A phenylalanine on a strand of the ATP synthase epsilon chain presents its ring to two helices of a 64-residue minibinder. Around it, this target offers a second phenylalanine, a loop proline and several acidic side chains.

Target sequence: MKRAMAKSFKLEVITPERLFYEGEVEMVIVRTKLGYEGFMADHAWAVKLLDTGILRIKEAGAKDFKIASITGGFIDVADMVVVFTDAAEWPEEIDVERQKRKIKEAEERIKRAKQGTSELQLAQISLNKALNRMKVRSYYENRK

Starting binder: MTAEELMRKALRVAFTIIKEYNLTEEEVEGLKELFKRIPKLYTYDEESFEEIKRQFYELAEKYR

A model of the two together, with the target as the first chain:
Amino acid sequence: MKRAMAKSFKLEVITPERLFYEGEVEMVIVRTKLGYEGFMADHAWAVKLLDTGILRIKEAGAKDFKIASITGGFIDVADMVVVFTDAAEWPEEIDVERQKRKIKEAEERIKRAKQGTSELQLAQISLNKALNRMKVRSYYENRK
Amino acid sequence: MTAEELMRKALRVAFTIIKEYNLTEEEVEGLKELFKRIPKLYTYDEESFEEIKRQFYELAEKYR
Repeated sequence: MKRAMAKSFKLEVITPERLFYEGEVEMVIVRTKLGYEGFMADHAWAVKLLDTGILRIKEAGAKDFKIASITGGFIDVADMVVVFTDAAEWPEEIDVERQKRKIKEAEERIKRAKQGTSELQLAQISLNKALNRMKVRSYYENRK
Repeated sequence: MTAEELMRKALRVAFTIIKEYNLTEEEVEGLKELFKRIPKLYTYDEESFEEIKRQFYELAEKYR
């Protein structure tokens, strides 16, 4: 006997560079300014701003979530759901050694930057992006 | 360029404006409407992109 199927909806994830994802899903989870929020079929229409975080997608009929790193943007919840993000990567696209170098570089920039400057803010943003990518890669490896 | 390519170029401008003007979620909805209505069967040029960019900044200024 099959489990009762949850309602599904169409999801797109779009970056300036590509259509990152398109499919029928039961749930999408993104990080908003208030924390991680899940969206399912029949969610009220809304636009919400996103922080850098982990994108989780439960495809229709799937047991597990797909995961990816996204870097800010906004989610448009309507008849379908569209995530617009500055960048998105699947775990297998993440080059661990490159991210380790980016973390080291960002940490050095933070040490040199003066407090309250845009240079410090940019370095902290770079660090957060690289750490988020490493987290996504780690979760993917632990799920195996 | 295609409508999809134009939309993606416009998206980068939209992200810049959201941060620069510290837009609210309601104001972002206004920007979204401007670029999601690009007709898909046409091709576009750089002047089309510059016009969309101008409209984005005009809308952002209205929110001030």

At the start, binder Phe15 and Ile18 on helix 1 and Val28, Lys32 and Phe35 on helix 2 surround that ring, target Phe74. All structures here are models, so every effect on binding is predicted rather than measured. Each candidate makes substitutions in the parent, the best binder so far.

## Candidate 1

What do Phe15Asn in helix 1 and Glu25Met in helix 2 do?

Result: Computed binding drops sharply, and no reliable bound arrangement emerges. In the parent, Phe15 lies against target Pro16, Phe74 and Phe84, while Glu25 hydrogen-bonds to the backbone of target Leu49. Losing either the ring or the bond could be responsible.

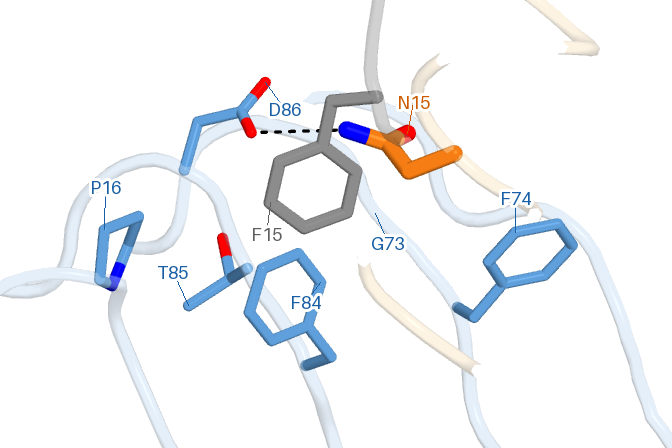
Phe15Asn near target Pro16, Phe74 and Phe84, with the old side chain gray, the new one orange and target residues blue. These views use one predicted model apiece and draw its polar contacts as dashes; a bond that most other predictions lack is treated as absent in the text.

## Candidate 2

How do Arg12Lys and Ile18Met, both in helix 1, fare?

Result: Computed binding goes down, and the binder's placement becomes uncertain. The parent's Arg12 forms a salt bridge with target Glu17, and its Ile18 touches target Phe74. Charge and hydrophobicity are preserved, so side-chain shape may matter.

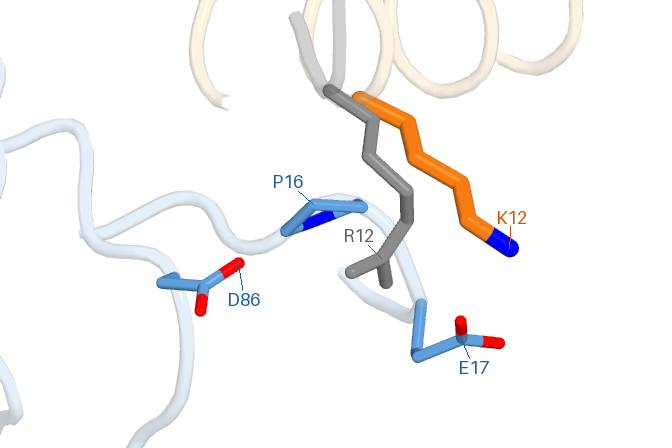
Arg12Lys beside target Pro16, Glu17 and Asp86.

## Candidate 3

What follows from Lys19Asn in helix 1 and Lys32Tyr in helix 2?

Result: Computed binding rises sharply, making this the new parent. Binder Lys32 touched target Phe74 and formed a salt bridge with target Asp76. The tyrosine keeps both neighbors, hydrogen-bonds to the aspartate and also reaches target Phe84, although binder Lys36 loses its own bridge to that aspartate.

A ring tipped with a hydroxyl plausibly suits this aromatic patch with an acidic edge. Binder position 19 has no lasting contact before or after, but its contribution cannot be separated.

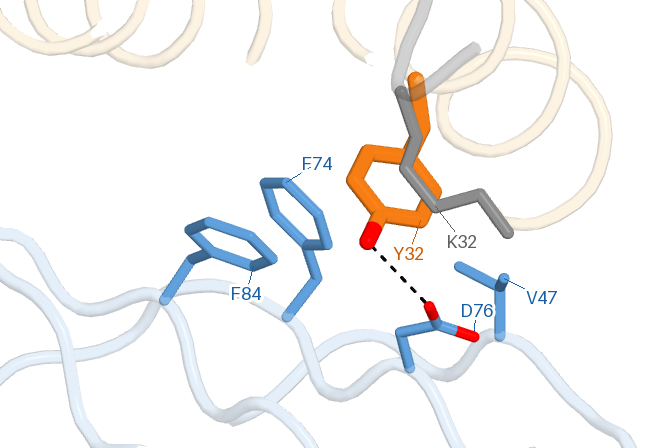
Lys32Tyr among target Val47, Phe74, Asp76 and Phe84.

## Candidate 4

How does the complex respond to Arg8Lys in helix 1 with Tyr32Arg?

Result: The pair is predicted to destabilize it greatly, leaving no dependable placement. The parent's Arg8 rests against target Pro16 and Arg18 and hydrogen-bonds to the backbone of target Glu17. Lysine lacks its flat guanidinium group, while arginine at binder position 32 gives up the ring that met the target's phenylalanines.

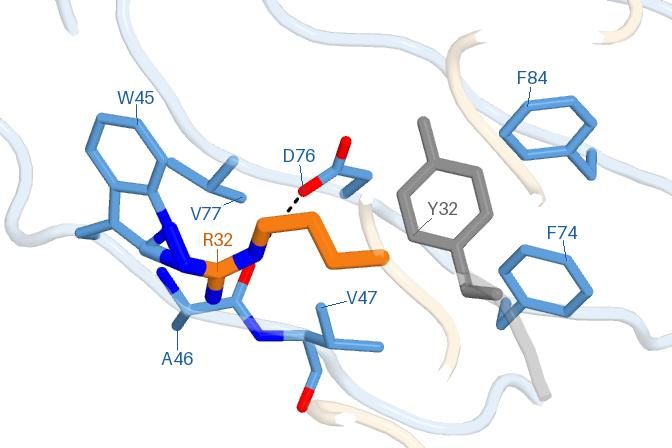
Tyr32Arg with target Val47, Phe74, Asp76 and Phe84.

## Candidate 5

What about Ala14Met in helix 1 with Glu25Ser?

Result: Computed binding goes up, and both substitutions carry forward. Binder Ala14 had no consistent contact, whereas the longer methionine reaches target Phe74. Serine loses the glutamate's backbone hydrogen bond to target Leu49 and only grazes that region, but binder Asn19 gains a hydrogen bond to target Asp86. The gains apparently outweigh the loss.

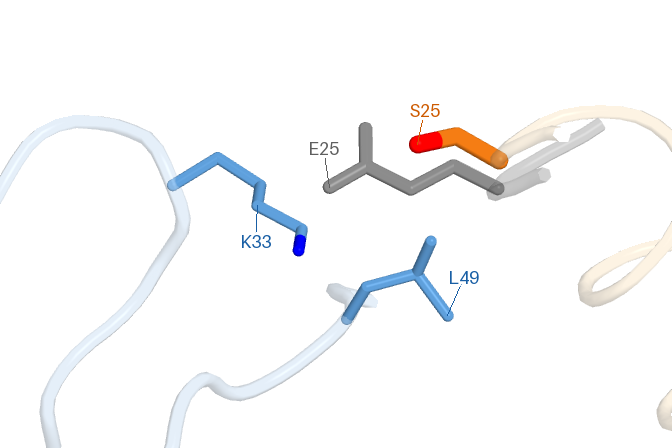
Glu25Ser near target Lys33 and Leu49, with the old binder overlaid on the new pose.

## Candidate 6

Where do Arg8Glu and Phe15Met lead?

Result: Computed binding falls steeply, with no clear docking position. Glutamate puts a negative charge where binder Arg8 met the loop carrying target Glu17, possibly causing repulsion. Methionine also replaces a rigid ring beside target Pro16 with a flexible chain.

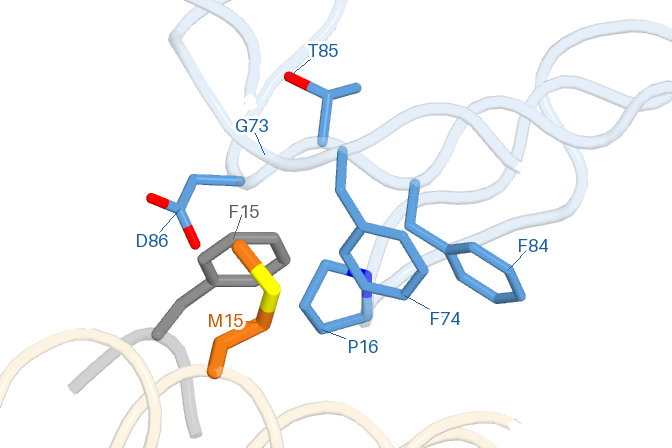
Phe15Met among target Pro16, Phe74, Phe84 and Asp86.

## Candidate 7

What happens with Phe15Lys and Asn19Trp?

Result: Strong destabilization is predicted, and the binder cannot be placed reliably. Lysine may bury a charge where the ring met target Pro16 and Phe84, while bulky tryptophan removes the amide that bonded to target Asp86.

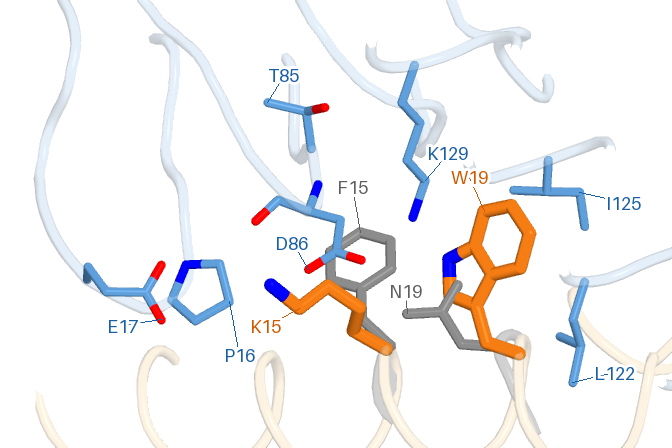
Phe15Lys and Asn19Trp overlaid on the parent's pose, near target Pro16, Asp86 and Ile125.

## Candidate 8

How do Tyr32Asp and Phe35Asn in helix 2 compare with the parent?

Result: Computed binding is far lower, without a trustworthy bound model. Both original rings touched target Phe84. Small polar replacements probably leave it uncovered, and the new aspartate could repel target Asp76.

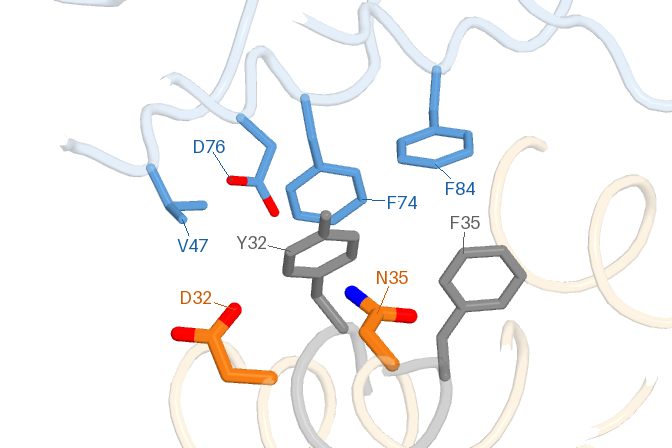
Tyr32Asp and Phe35Asn overlaid on the parent's pose, near target Phe74, Asp76 and Phe84.

## Candidate 9

What do Met7Tyr and Arg8Lys change, early in helix 1?

Result: They send computed binding far down and leave the docking unresolved. The parent's Met7 has no persistent contact, while its Arg8 lies along target Ile14, Pro16 and Arg18. This second setback involving Arg8Lys suggests a preference for arginine, though neither isolates it.

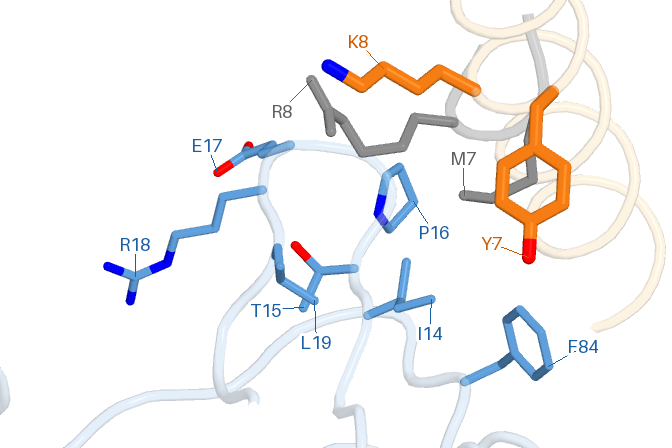
Met7Tyr and Arg8Lys beside target Ile14, Pro16, Glu17 and Arg18.

## Candidate 10

What comes of Leu11Val in helix 1 with Val28Phe in helix 2?

Result: The complex is predicted to be much less stable, and its geometry is uncertain. Binder Leu11 reached target Ile14, Thr15, Pro16 and Phe84, and valine may be too short for that. Phenylalanine may crowd the spot where binder Val28 met target Phe74.

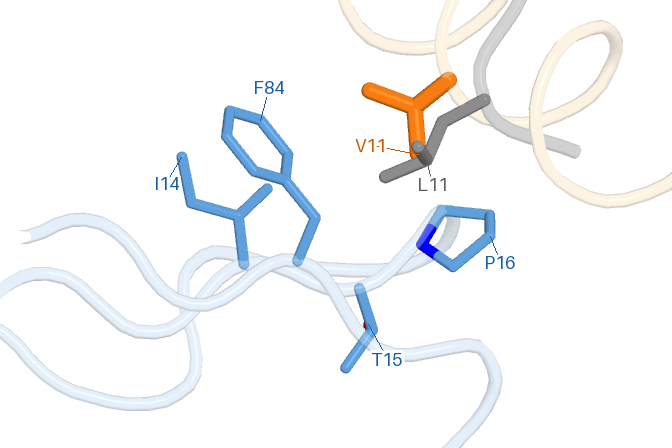
Leu11Val facing target Ile14, Thr15, Pro16 and Phe84.

## Candidate 11

And if Leu11Val comes with Lys36Phe in helix 2?

Result: Computed binding again plunges, with no settled placement. Binder Lys36 only brushed target Asp76, so suspicion falls on shortening the well-embedded leucine, although the added ring could also hurt.

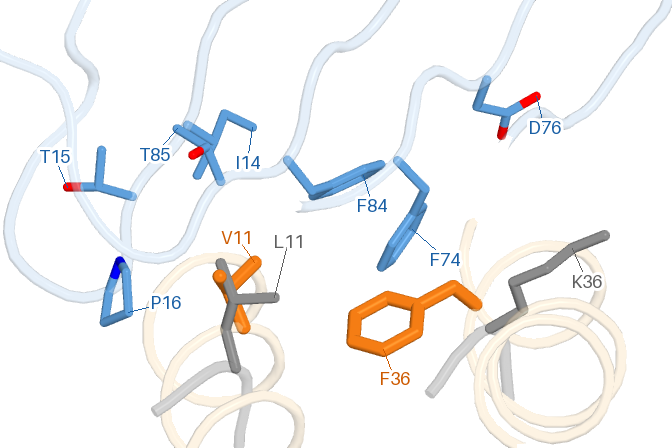
Leu11Val and Lys36Phe with target Pro16, Phe74, Asp76 and Phe84.

## Candidate 12

What is the effect of Val28Tyr and Phe35Ile?

Result: Computed binding goes down a long way. Binder position 28 shifts from target Phe74 to Leu49, and position 35 from target Phe84 to Phe74. Binder Tyr32 also loses its hydrogen bond to target Asp76, suggesting that redistributing bulk disturbs the fit of helix 2.

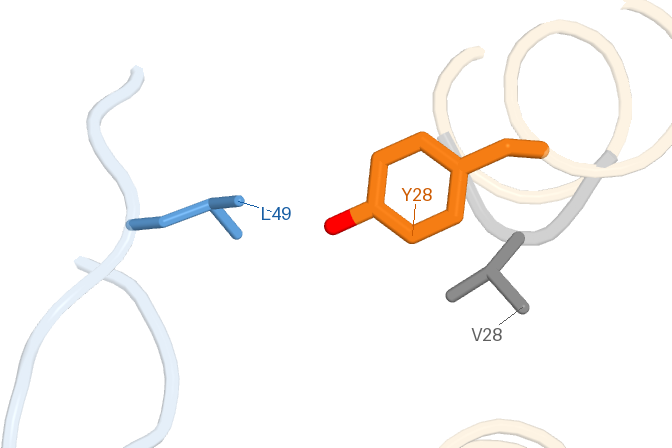
Val28Tyr beside target Leu49, with the old binder overlaid on the new pose.

## Candidate 13

How do Phe15Leu and Ser25Asn fare?

Result: They are predicted to stabilize the complex, and this candidate becomes the parent. Leucine keeps target Pro16, Thr85 and Asp86 as neighbors, trading target Gly73 and Phe84 for Phe74. Unlike serine, asparagine rests against target Lys48 and hydrogen-bonds to the backbone of target Leu49. Either change could supply the gain, but binder position 15 evidently need not be aromatic.

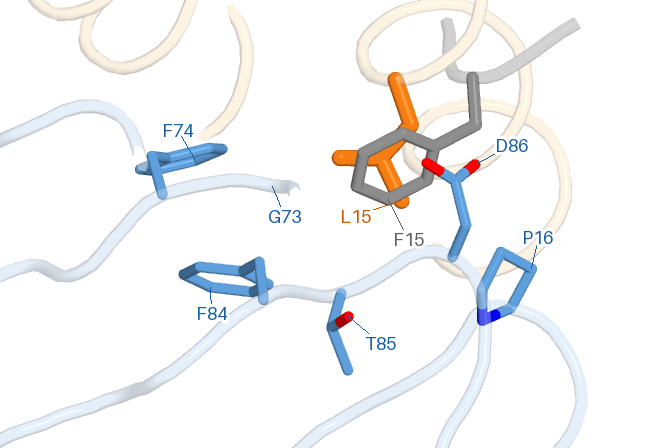
Phe15Leu among target Pro16, Phe74, Phe84, Thr85 and Asp86.

## Candidate 14

What happens with Leu11Ile and Tyr32Lys?

Result: A large drop in computed binding follows. Isoleucine retains the leucine's contacts with target Pro16 and Phe84. Lysine restores the salt bridge to target Asp76 but does not reach target Phe84. This fits a preference for tyrosine, though isoleucine's branching may also cost something.

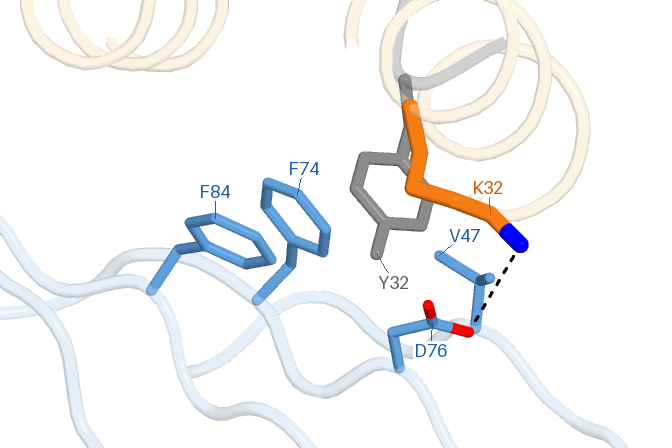
Tyr32Lys among target Val47, Phe74, Asp76 and Phe84.

## Candidate 15

What do Met14Ile and the loop substitution Thr24Ser do?

Result: Computed binding is essentially unchanged, so the parent stays. Isoleucine meets target Phe74 as methionine did, and serine, like threonine, only skims target Leu49. Binder Ile18 gains contact with that leucine without evident benefit.

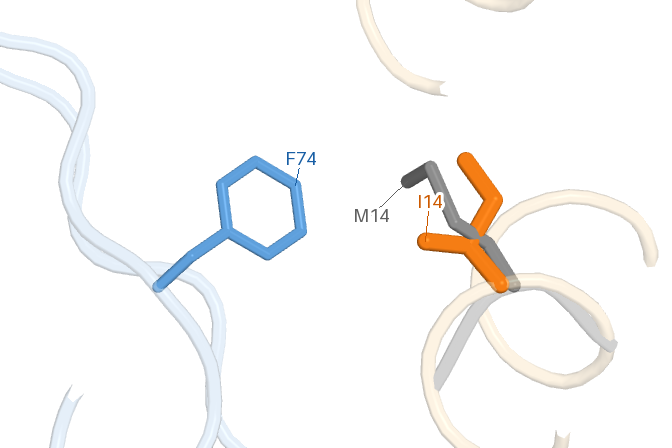
Met14Ile beside target Phe74.

## Candidate 16

Where do Ile18Leu and Val28Glu take the design?

Result: Computed binding falls heavily, and no convincing complex emerges. Both original side chains touched target Phe74, and the valine also met target Leu49. Burying a charge there is a likely penalty, though the reshaped binder position 18 may contribute.

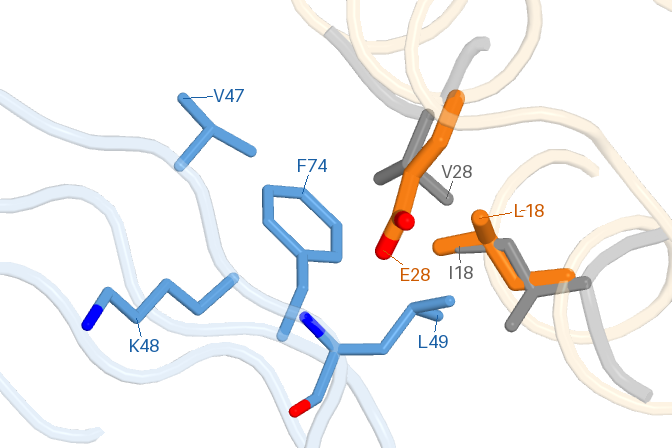
Ile18Leu and Val28Glu overlaid on the parent's pose, near target Val47, Leu49 and Phe74.

## Candidate 17

How does the complex respond to Arg12Asn and Tyr32Glu?

Result: The pair is predicted to destabilize it severely, leaving the binder's position in doubt. Asparagine cannot keep the salt bridge to target Glu17, and glutamate replaces a hydrogen-bond donor beside target Asp76 with a potentially repulsive charge.

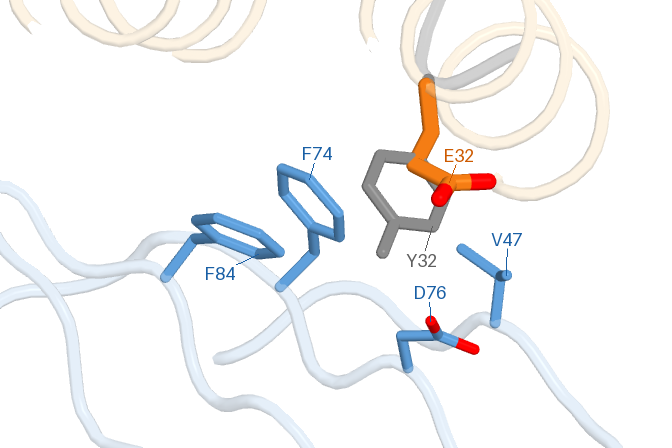
Tyr32Glu overlaid on the parent's pose, near target Phe74, Asp76 and Phe84.

## The resulting design

Candidate 13 is the best overall, with computed binding far above the start. It carries Ala14Met, Phe15Leu, Lys19Asn, Glu25Asn (by way of serine) and Lys32Tyr.

Final binder: MTAEELMRKALRVMLTIINEYNLTNEEVEGLYELFKRIPKLYTYDEESFEEIKRQFYELAEKYR

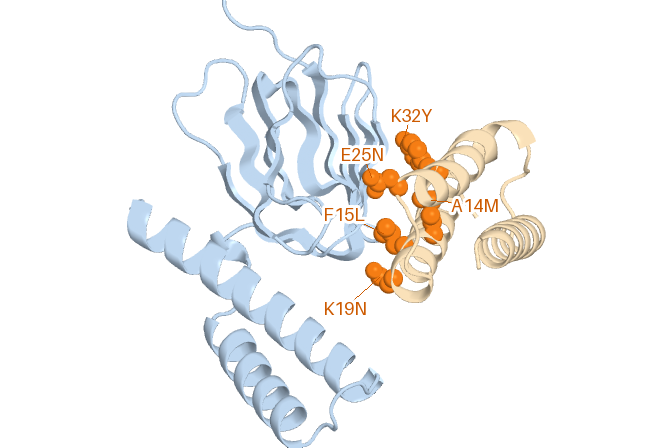
The final complex, with the target pale blue, the binder pale orange and side chains that differ from the start as orange spheres.

Because substitutions came in pairs, preferences at single positions are inferences. The predictions favor a hydrophobic binder face over target Pro16, Phe74 and Phe84. On the binder, that means Leu11, methionine or isoleucine at 14, leucine or phenylalanine at 15, Ile18, a compact Val28 and Phe35. Binder Tyr32 links this core to its polar edge, touching both target rings while hydrogen-bonding to target Asp76.

At the rim, the predictions favor binder Arg8 and Arg12 by the target's Glu17 loop, binder Asn19 facing target Asp86, and binder Asn25 bonding to the backbone of target Leu49. They argue against polar or charged replacements at binder positions 15, 28 and 35, acids at 8 or 32, and trading Tyr32 for a basic residue. Shape appears to count too, so even beta-branching at 11 or a bulky ring at 28 is best avoided.